User: The target is a bacterial Immunity protein 35 domain-containing protein, or possibly one domain of it: MIQTWYEVWVDESTTIPYVLFICPDPSFSGGILVIDPKQDNKVIQRLGDYDKAVFWLTEDEYTRVDGRMAVD

The starting design is a 76-residue minibinder: HNQLAQLLRILQQLGARGVPDETLTLVATFLLDNMGVSPATGRRITPMMLPIAREYVRRHRRHRRHRKRRRKRRKQ

A model of the two together, with the target as the first chain:
């Protein structure tokens, strides 16, 4: 499923922090999937590019953990 | 694959930010599966990684904010 990289994003503004993943959308070049591990790893959002994904996440107080993780 | 060290580091940082063990387990399980680790091996490794992440949480959580929404909300 995850093909080249992923990033882990966390919302710490809530009492219980929430975690989302993002990774490249295999069906659309440059597209980004947002994945929610607490919802059985469902894709909860698809964005057309990384900047849009970052905007979508930061609007809800998410911050990136550590950095971009390469998948070999 | 050097991805296990990367996963442990992610779990440590999530734990330090207050992410509960249930979520850490889900994160670890998903990422191990995507690394091609067999389900049996993943089930063995995941519980071994959580204590390390909890050690980080213990060191960092004593500075936690428990009144989170007060006035911290200075929109972006």
């Amino acid at each position: 499923m995850i093909q080249t990289w992923y990033e882990v994003w966390v919302d710490e503004s809530t009492t219980i922090p929430y975690v989302l993943f993002i990774c490249p959308d295999p069906s659309f070049s440059g597209g980004i999937l947002v994945i929610d591990p607490k919802q059985d790893n469902k894709v909860i959002q698809r964005l057309g590019d990384y900047d849009k994904a970052v905007f979508w996440l930061t609007e809800d107080e998410y911050t990136r953990v550590d950095g971009r993780m390469a998948v070999d | 694959h050097n991805q296990l060290a990367q996963l442990l580091r992610i779990l440590q940082q999530l734990g330090a930010r207050g992410v509960p063990d249930e979520t850490l387990t889900l994160v670890a399980t998903f990422l191990l599966d995507n690394m091609g680790v067999s389900p049996a091996t993943g089930r063995r490794i995941t519980p071994m990684m959580l204590p390390i992440a909890r050690e980080y949480v213990r060191r960092h959580r004593r500075h936690r904010r428990h009144r989170k929404r007060r006035r911290k909300r200075r929109k972006q």

How does it sit on the target?

Reply: Mainly through its first two helices. On binder helix 1, I10 and L14 cover target Y6, V8, V19 and M69, while R9 and R17 form salt bridges with target D66 and E12, respectively. On binder helix 2, V27, F30 and L31 gather around target F21. All the complexes here are modeled, and the binding outcomes are predicted from them rather than measured.

User: Take the best design so far as the reference. What does the binder substitution F30Y do in round 1?

Reply: Predicted affinity is about the same. Binder F30 lies against target I2, F21, I35 and N41. Tyrosine keeps the aromatic ring and most of those neighbors, exchanging target I2 for Y6. Its added hydroxyl brings no evident benefit, and the start remains the reference.

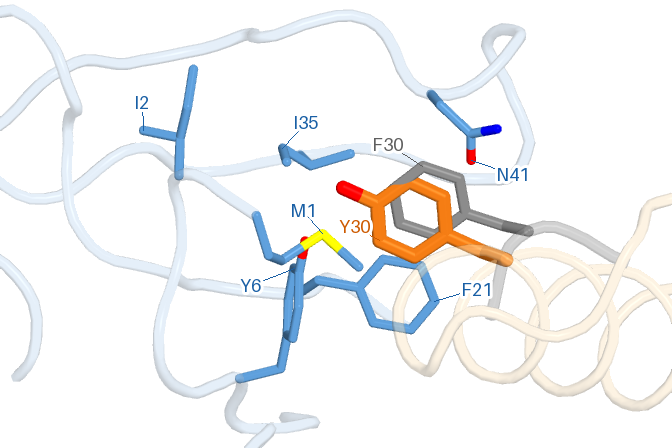
F30Y, with the old side chain gray, the new one orange, and target M1, I2, Y6, F21, I35 and N41 blue. In every panel, a dashed line is a polar contact in that particular model; the text follows the consensus of the predictions, so the two can differ.

User: And Q3P in round 2?

Reply: It makes no real difference to predicted affinity and is set aside. Binder Q3, early in helix 1, only grazes target A70, V71 and D72, and proline makes no lasting contact. Helices often tolerate proline in their first turn, which may apply here.

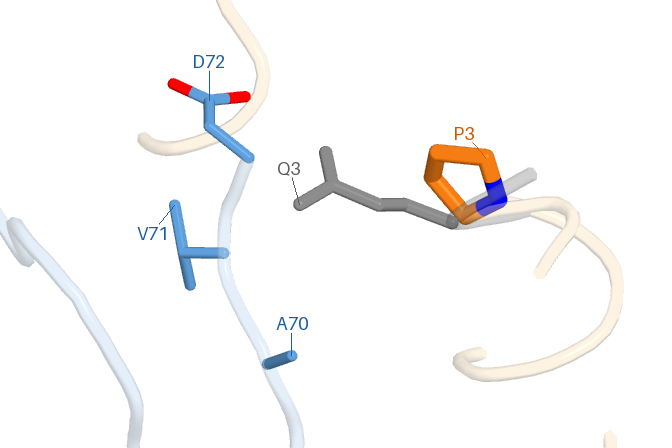
Q3P beside target A70, V71 and D72.

User: What about V19L in round 3?

Reply: Predicted affinity holds level, so valine stays. Binder V19, in the loop after helix 1, touches the target's own V19. The longer leucine also reaches target P17, but binder T23 loses its contact with target V19, possibly offsetting that gain.

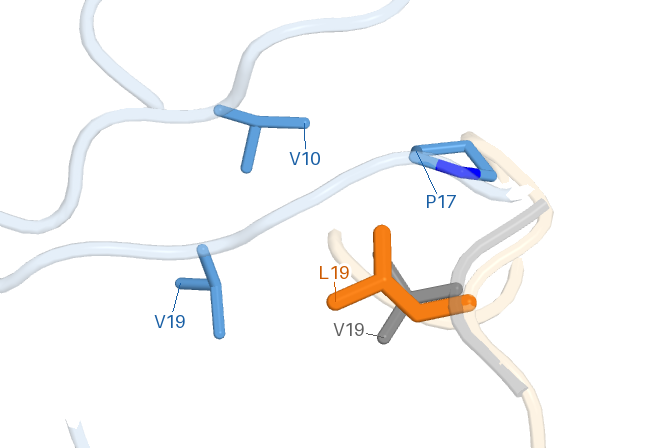
V19L with target V10, P17 and V19.

User: Round 4 tries R64Y. What happens?

Reply: There is little change in predicted affinity, and the reference stands. Binder R64 sits in a loop and just brushes target E12, while tyrosine finds no regular partner. Neither seems to contribute much.

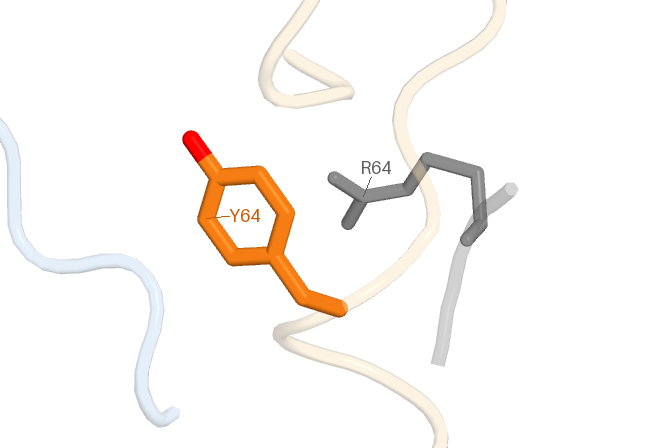
R64Y, with the old binder laid onto the new pose and no target residue close enough to draw.

User: How does F30K fare in round 5?

Reply: About equally in predicted affinity, so F30 stays. Lysine still meets target F21 and N41 and adds Y6, but gives up I2 and I35. The pose shifts, bringing binder L7 against target M69. Lysine's long hydrocarbon stem may partly stand in for the ring, so aromaticity appears optional here.

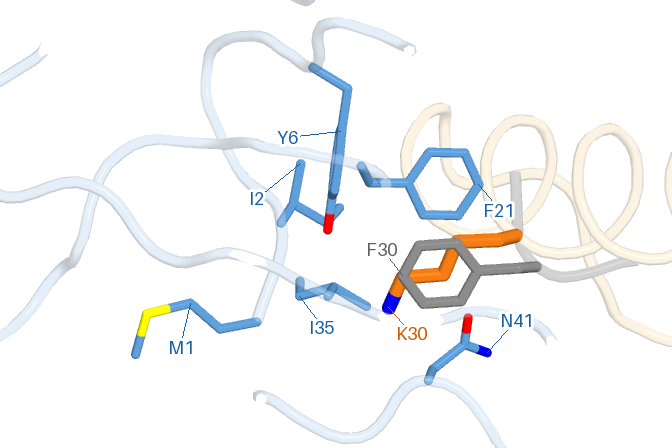
F30K among target M1, I2, Y6, F21, I35 and N41.

User: What comes of Q6V in round 6?

Reply: Predicted affinity is essentially unchanged, and the substitution is dropped. On binder helix 1, valine keeps glutamine's contact with target M69 and adds target G67. The binder also shifts, gaining hydrogen bonds to the target backbone but losing some nonpolar contacts, perhaps an even trade.

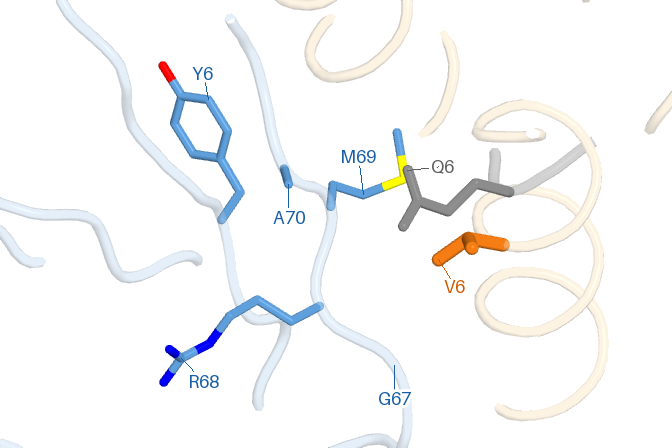
Q6V near target Y6, G67, R68, M69 and A70.

User: And N34A in round 7?

Reply: Predicted affinity is higher, making this the new reference. Binder N34, on helix 2, touches target I2 and hydrogen-bonds to its backbone, whereas alanine rests against target Y6. Elsewhere, binder Q3 and Q6 gain hydrogen bonds to the backbone of target A70 and R68. A small, nonpolar, helix-favoring residue plausibly suits this hydrophobic patch better than an amide, even at the cost of a hydrogen bond.

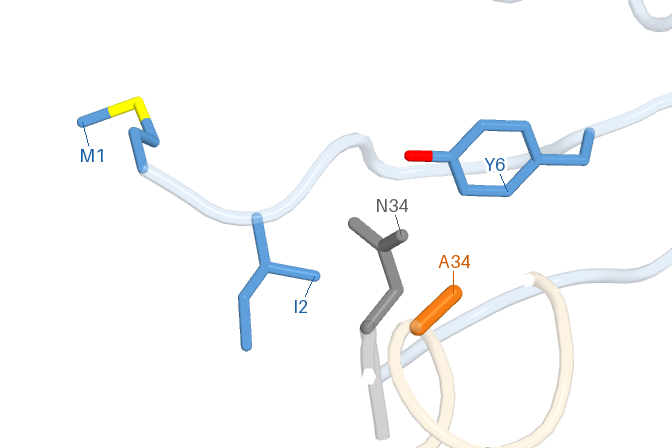
N34A beside target M1, I2 and Y6.

User: What does G15A do in round 8?

Reply: It leaves predicted affinity about where it is, so the reference still carries only N34A. Alanine generally favors a helix more than glycine does, but neither engages the target from this spot on binder helix 1.

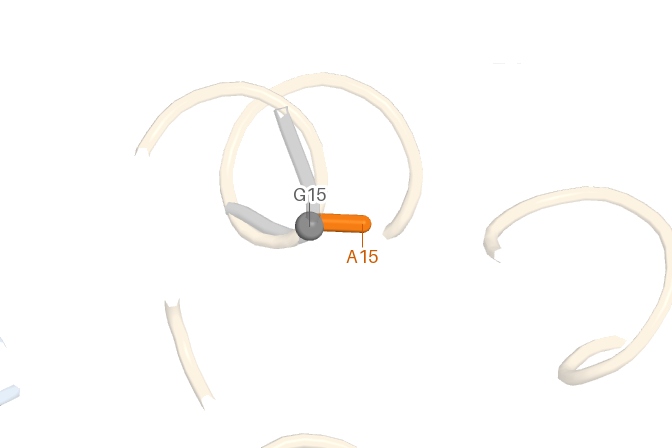
G15A, with no target residue near enough to show.

User: Round 9 combines G15A, A34V and V57A. What is the result?

Reply: Higher predicted affinity, and all three enter the reference. Binder A34 touches target Y6, while the larger valine reaches target I2 and V71. Binder F30 also regains target I2, and binder R74 meets target Y62. Binder positions 15 and 57, the latter on helix 3, stay off the interface before and after. Fuller nonpolar packing at position 34 is a reasonable guess, but although G15A alone is neutral, no single substitution can be credited.

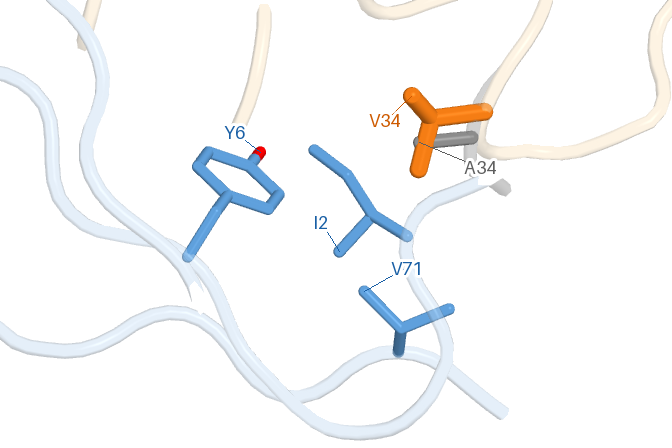
A34V with target I2, Y6 and V71.

User: How about K75R in round 10?

Reply: Predicted affinity is comparable, so lysine stays. On binder helix 4, K75 skims target Y18, D36 and Q39, and arginine skims only Q39. Exchanging one positive side chain for another at such a loose contact probably alters little.

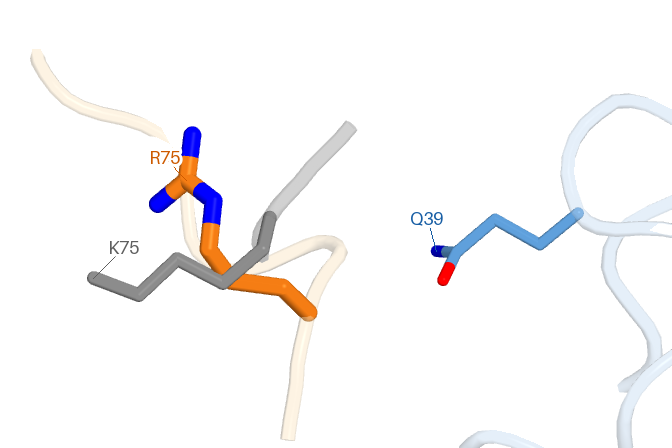
K75R near target Q39.

User: Round 11 brings Q3I, V27Y and K72Y together. How do they do?

Reply: Predicted affinity is far lower, and none is kept. Q3I removes the hydrogen bond to the backbone of target A70. K72Y, on helix 4, removes salt bridges with target D11 and E61 and a hydrogen bond to the backbone of target D60. Binder V27 sits against target F21, and tyrosine spreads onto target V19 and P37 too, while binder L14 loses target V8 and V10. The bulky ring may pry the interface apart, but its effect cannot be separated from the lost polar contacts.

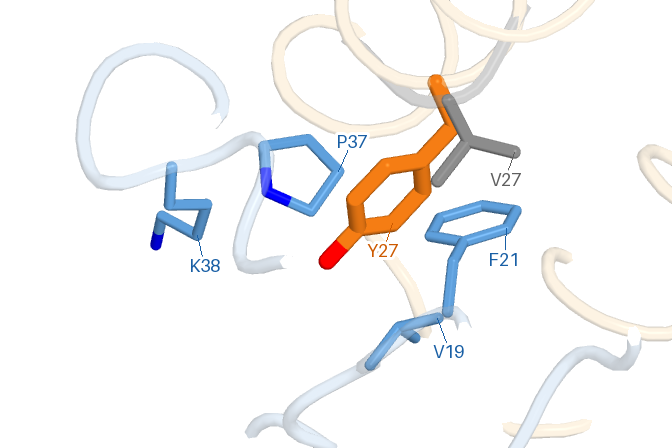
V27Y among target V19, F21, P37 and K38.

User: And D33A in round 12?

Reply: No appreciable change in predicted affinity follows, and the reference stands. Although binder position 33 is on helix 2, neither aspartate nor alanine holds a contact with the target, so its charge seems unimportant.

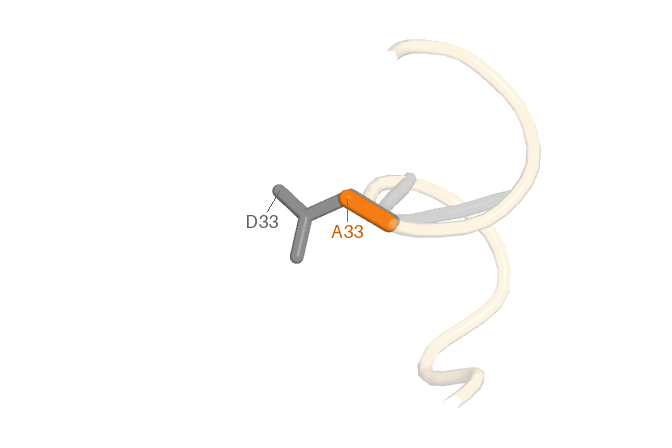
D33A, with no target residue within drawing range.

User: What about Q13N, R67H and K72V in round 13?

Reply: Together they give similar predicted affinity and are not carried forward. Binder Q13 leans on target V65, whereas the shorter asparagine hydrogen-bonds to target D66. Binder loop position 67 has no stable partner either way. K72V gives up the links to target D11, D60 and E61, while binder L14 and R17 gain contact with target V65. Those links therefore look dispensable or replaceable, suggesting that their loss alone does not explain round 11.

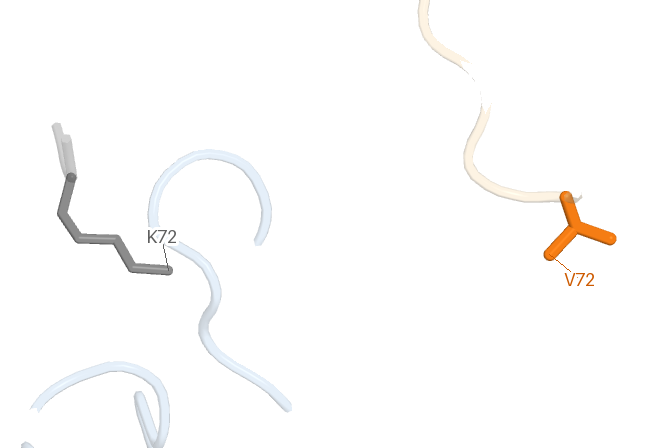
K72V, with the old binder overlaid on the new pose and no target residue close enough to draw.

User: Round 14 tries P47A. What happens?

Reply: The design has higher predicted affinity and becomes the reference. Neither proline nor alanine at this site on binder helix 3 stays in touch with the target. Elsewhere, binder Q6 gains hydrogen bonds to target D66 and the backbone of R68, while binder R17 loses its salt bridge with target E12. These mixed changes do not clearly explain the result. Replacing proline may let helix 3 form more regularly and support the binding helices.

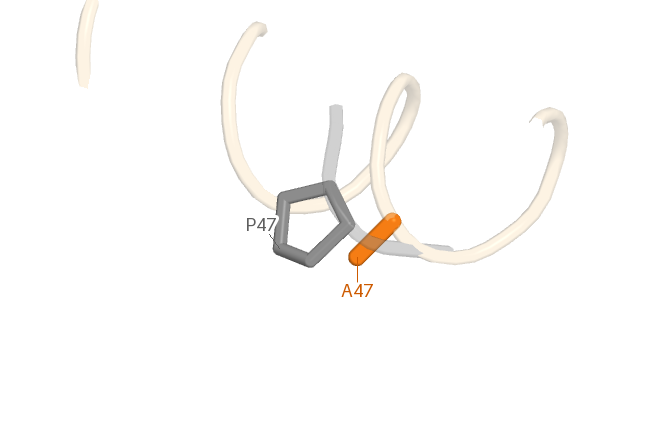
P47A, with no target residue near enough to show.

User: How does L14M fare in round 15?

Reply: With methionine, predicted affinity is lower, so leucine stays. Binder L14 nestles among target V8, V10, V19 and V65, and methionine retains only V8 and V19. Binder Q6 and Q13 also lose hydrogen bonds to target D66, though binder R17 recovers its salt bridge. Both side chains are hydrophobic, so shape is the likely issue: branched leucine seems to fill this valine cluster better than slender, flexible methionine.

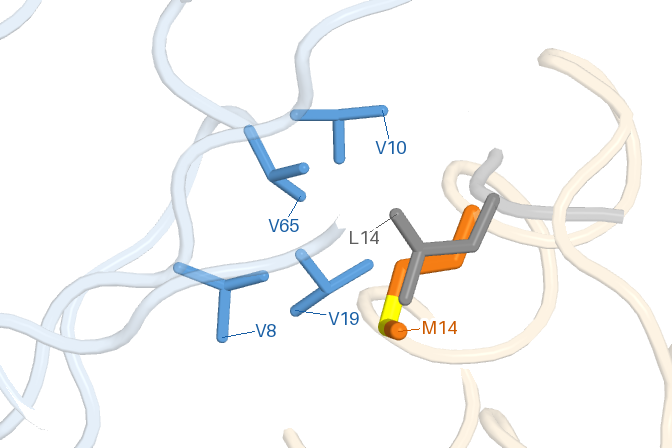
L14M among target V8, V10, V19 and V65.

User: And R71K in round 16?

Reply: Predicted affinity hardly moves, and arginine stays. Binder R71, on helix 4, has only glancing contact with target S13 and E61. Lysine keeps the charge but has no consistent partner. The salt bridge between binder R17 and target E12 returns without evident benefit.

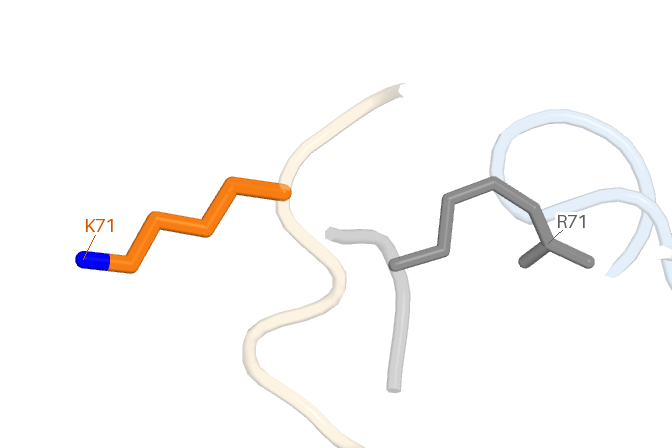
R71K, with the old binder laid onto the new pose and no target residue within drawing range.

User: Which design ranks best overall?

Reply: The reference from round 14, which differs from the start by G15A, N34V, P47A and V57A. Its predicted affinity is far higher than the start's, and its interface is modeled with confidence.

Its sequence is: HNQLAQLLRILQQLAARGVPDETLTLVATFLLDVMGVSPATGRRITAMMLPIAREYARRHRRHRRHRKRRRKRRKQ

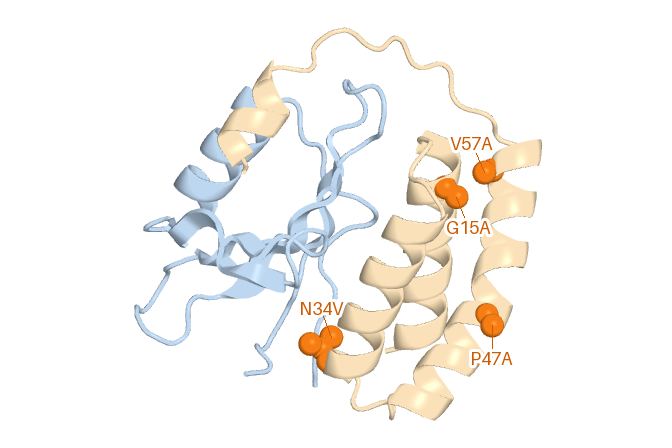
The whole final complex, with the target pale blue, the binder pale orange and the side chains that differ from the start as orange spheres.

User: What does this target want from a binder?

Reply: The predictions favor a closely fitted nonpolar center. Binder I10 and L14 cover the target's valine cluster, with leucine preferred to methionine at 14. Binder V27 and F30 meet target F21, although 30 also accepts tyrosine or lysine. At binder position 34, near target I2 and Y6, they favor a compact nonpolar residue: alanine outranks asparagine, and the best design carries valine.

Polar side chains line the modeled rim. Binder Q6, R9 and Q13 engage target D66, and binder R17 hydrogen-bonds to target T63. Binder R62, K68 and K75 pair with target E12, E61 and D60, though contacts in this tail vary between models and their individual worth is uncertain. Away from the interface, alanine is favored over proline at binder position 47.

The predictions argue against loosening the fit at binder position 14 and, more tentatively, against a bulky ring at 27, which appears only alongside other substitutions.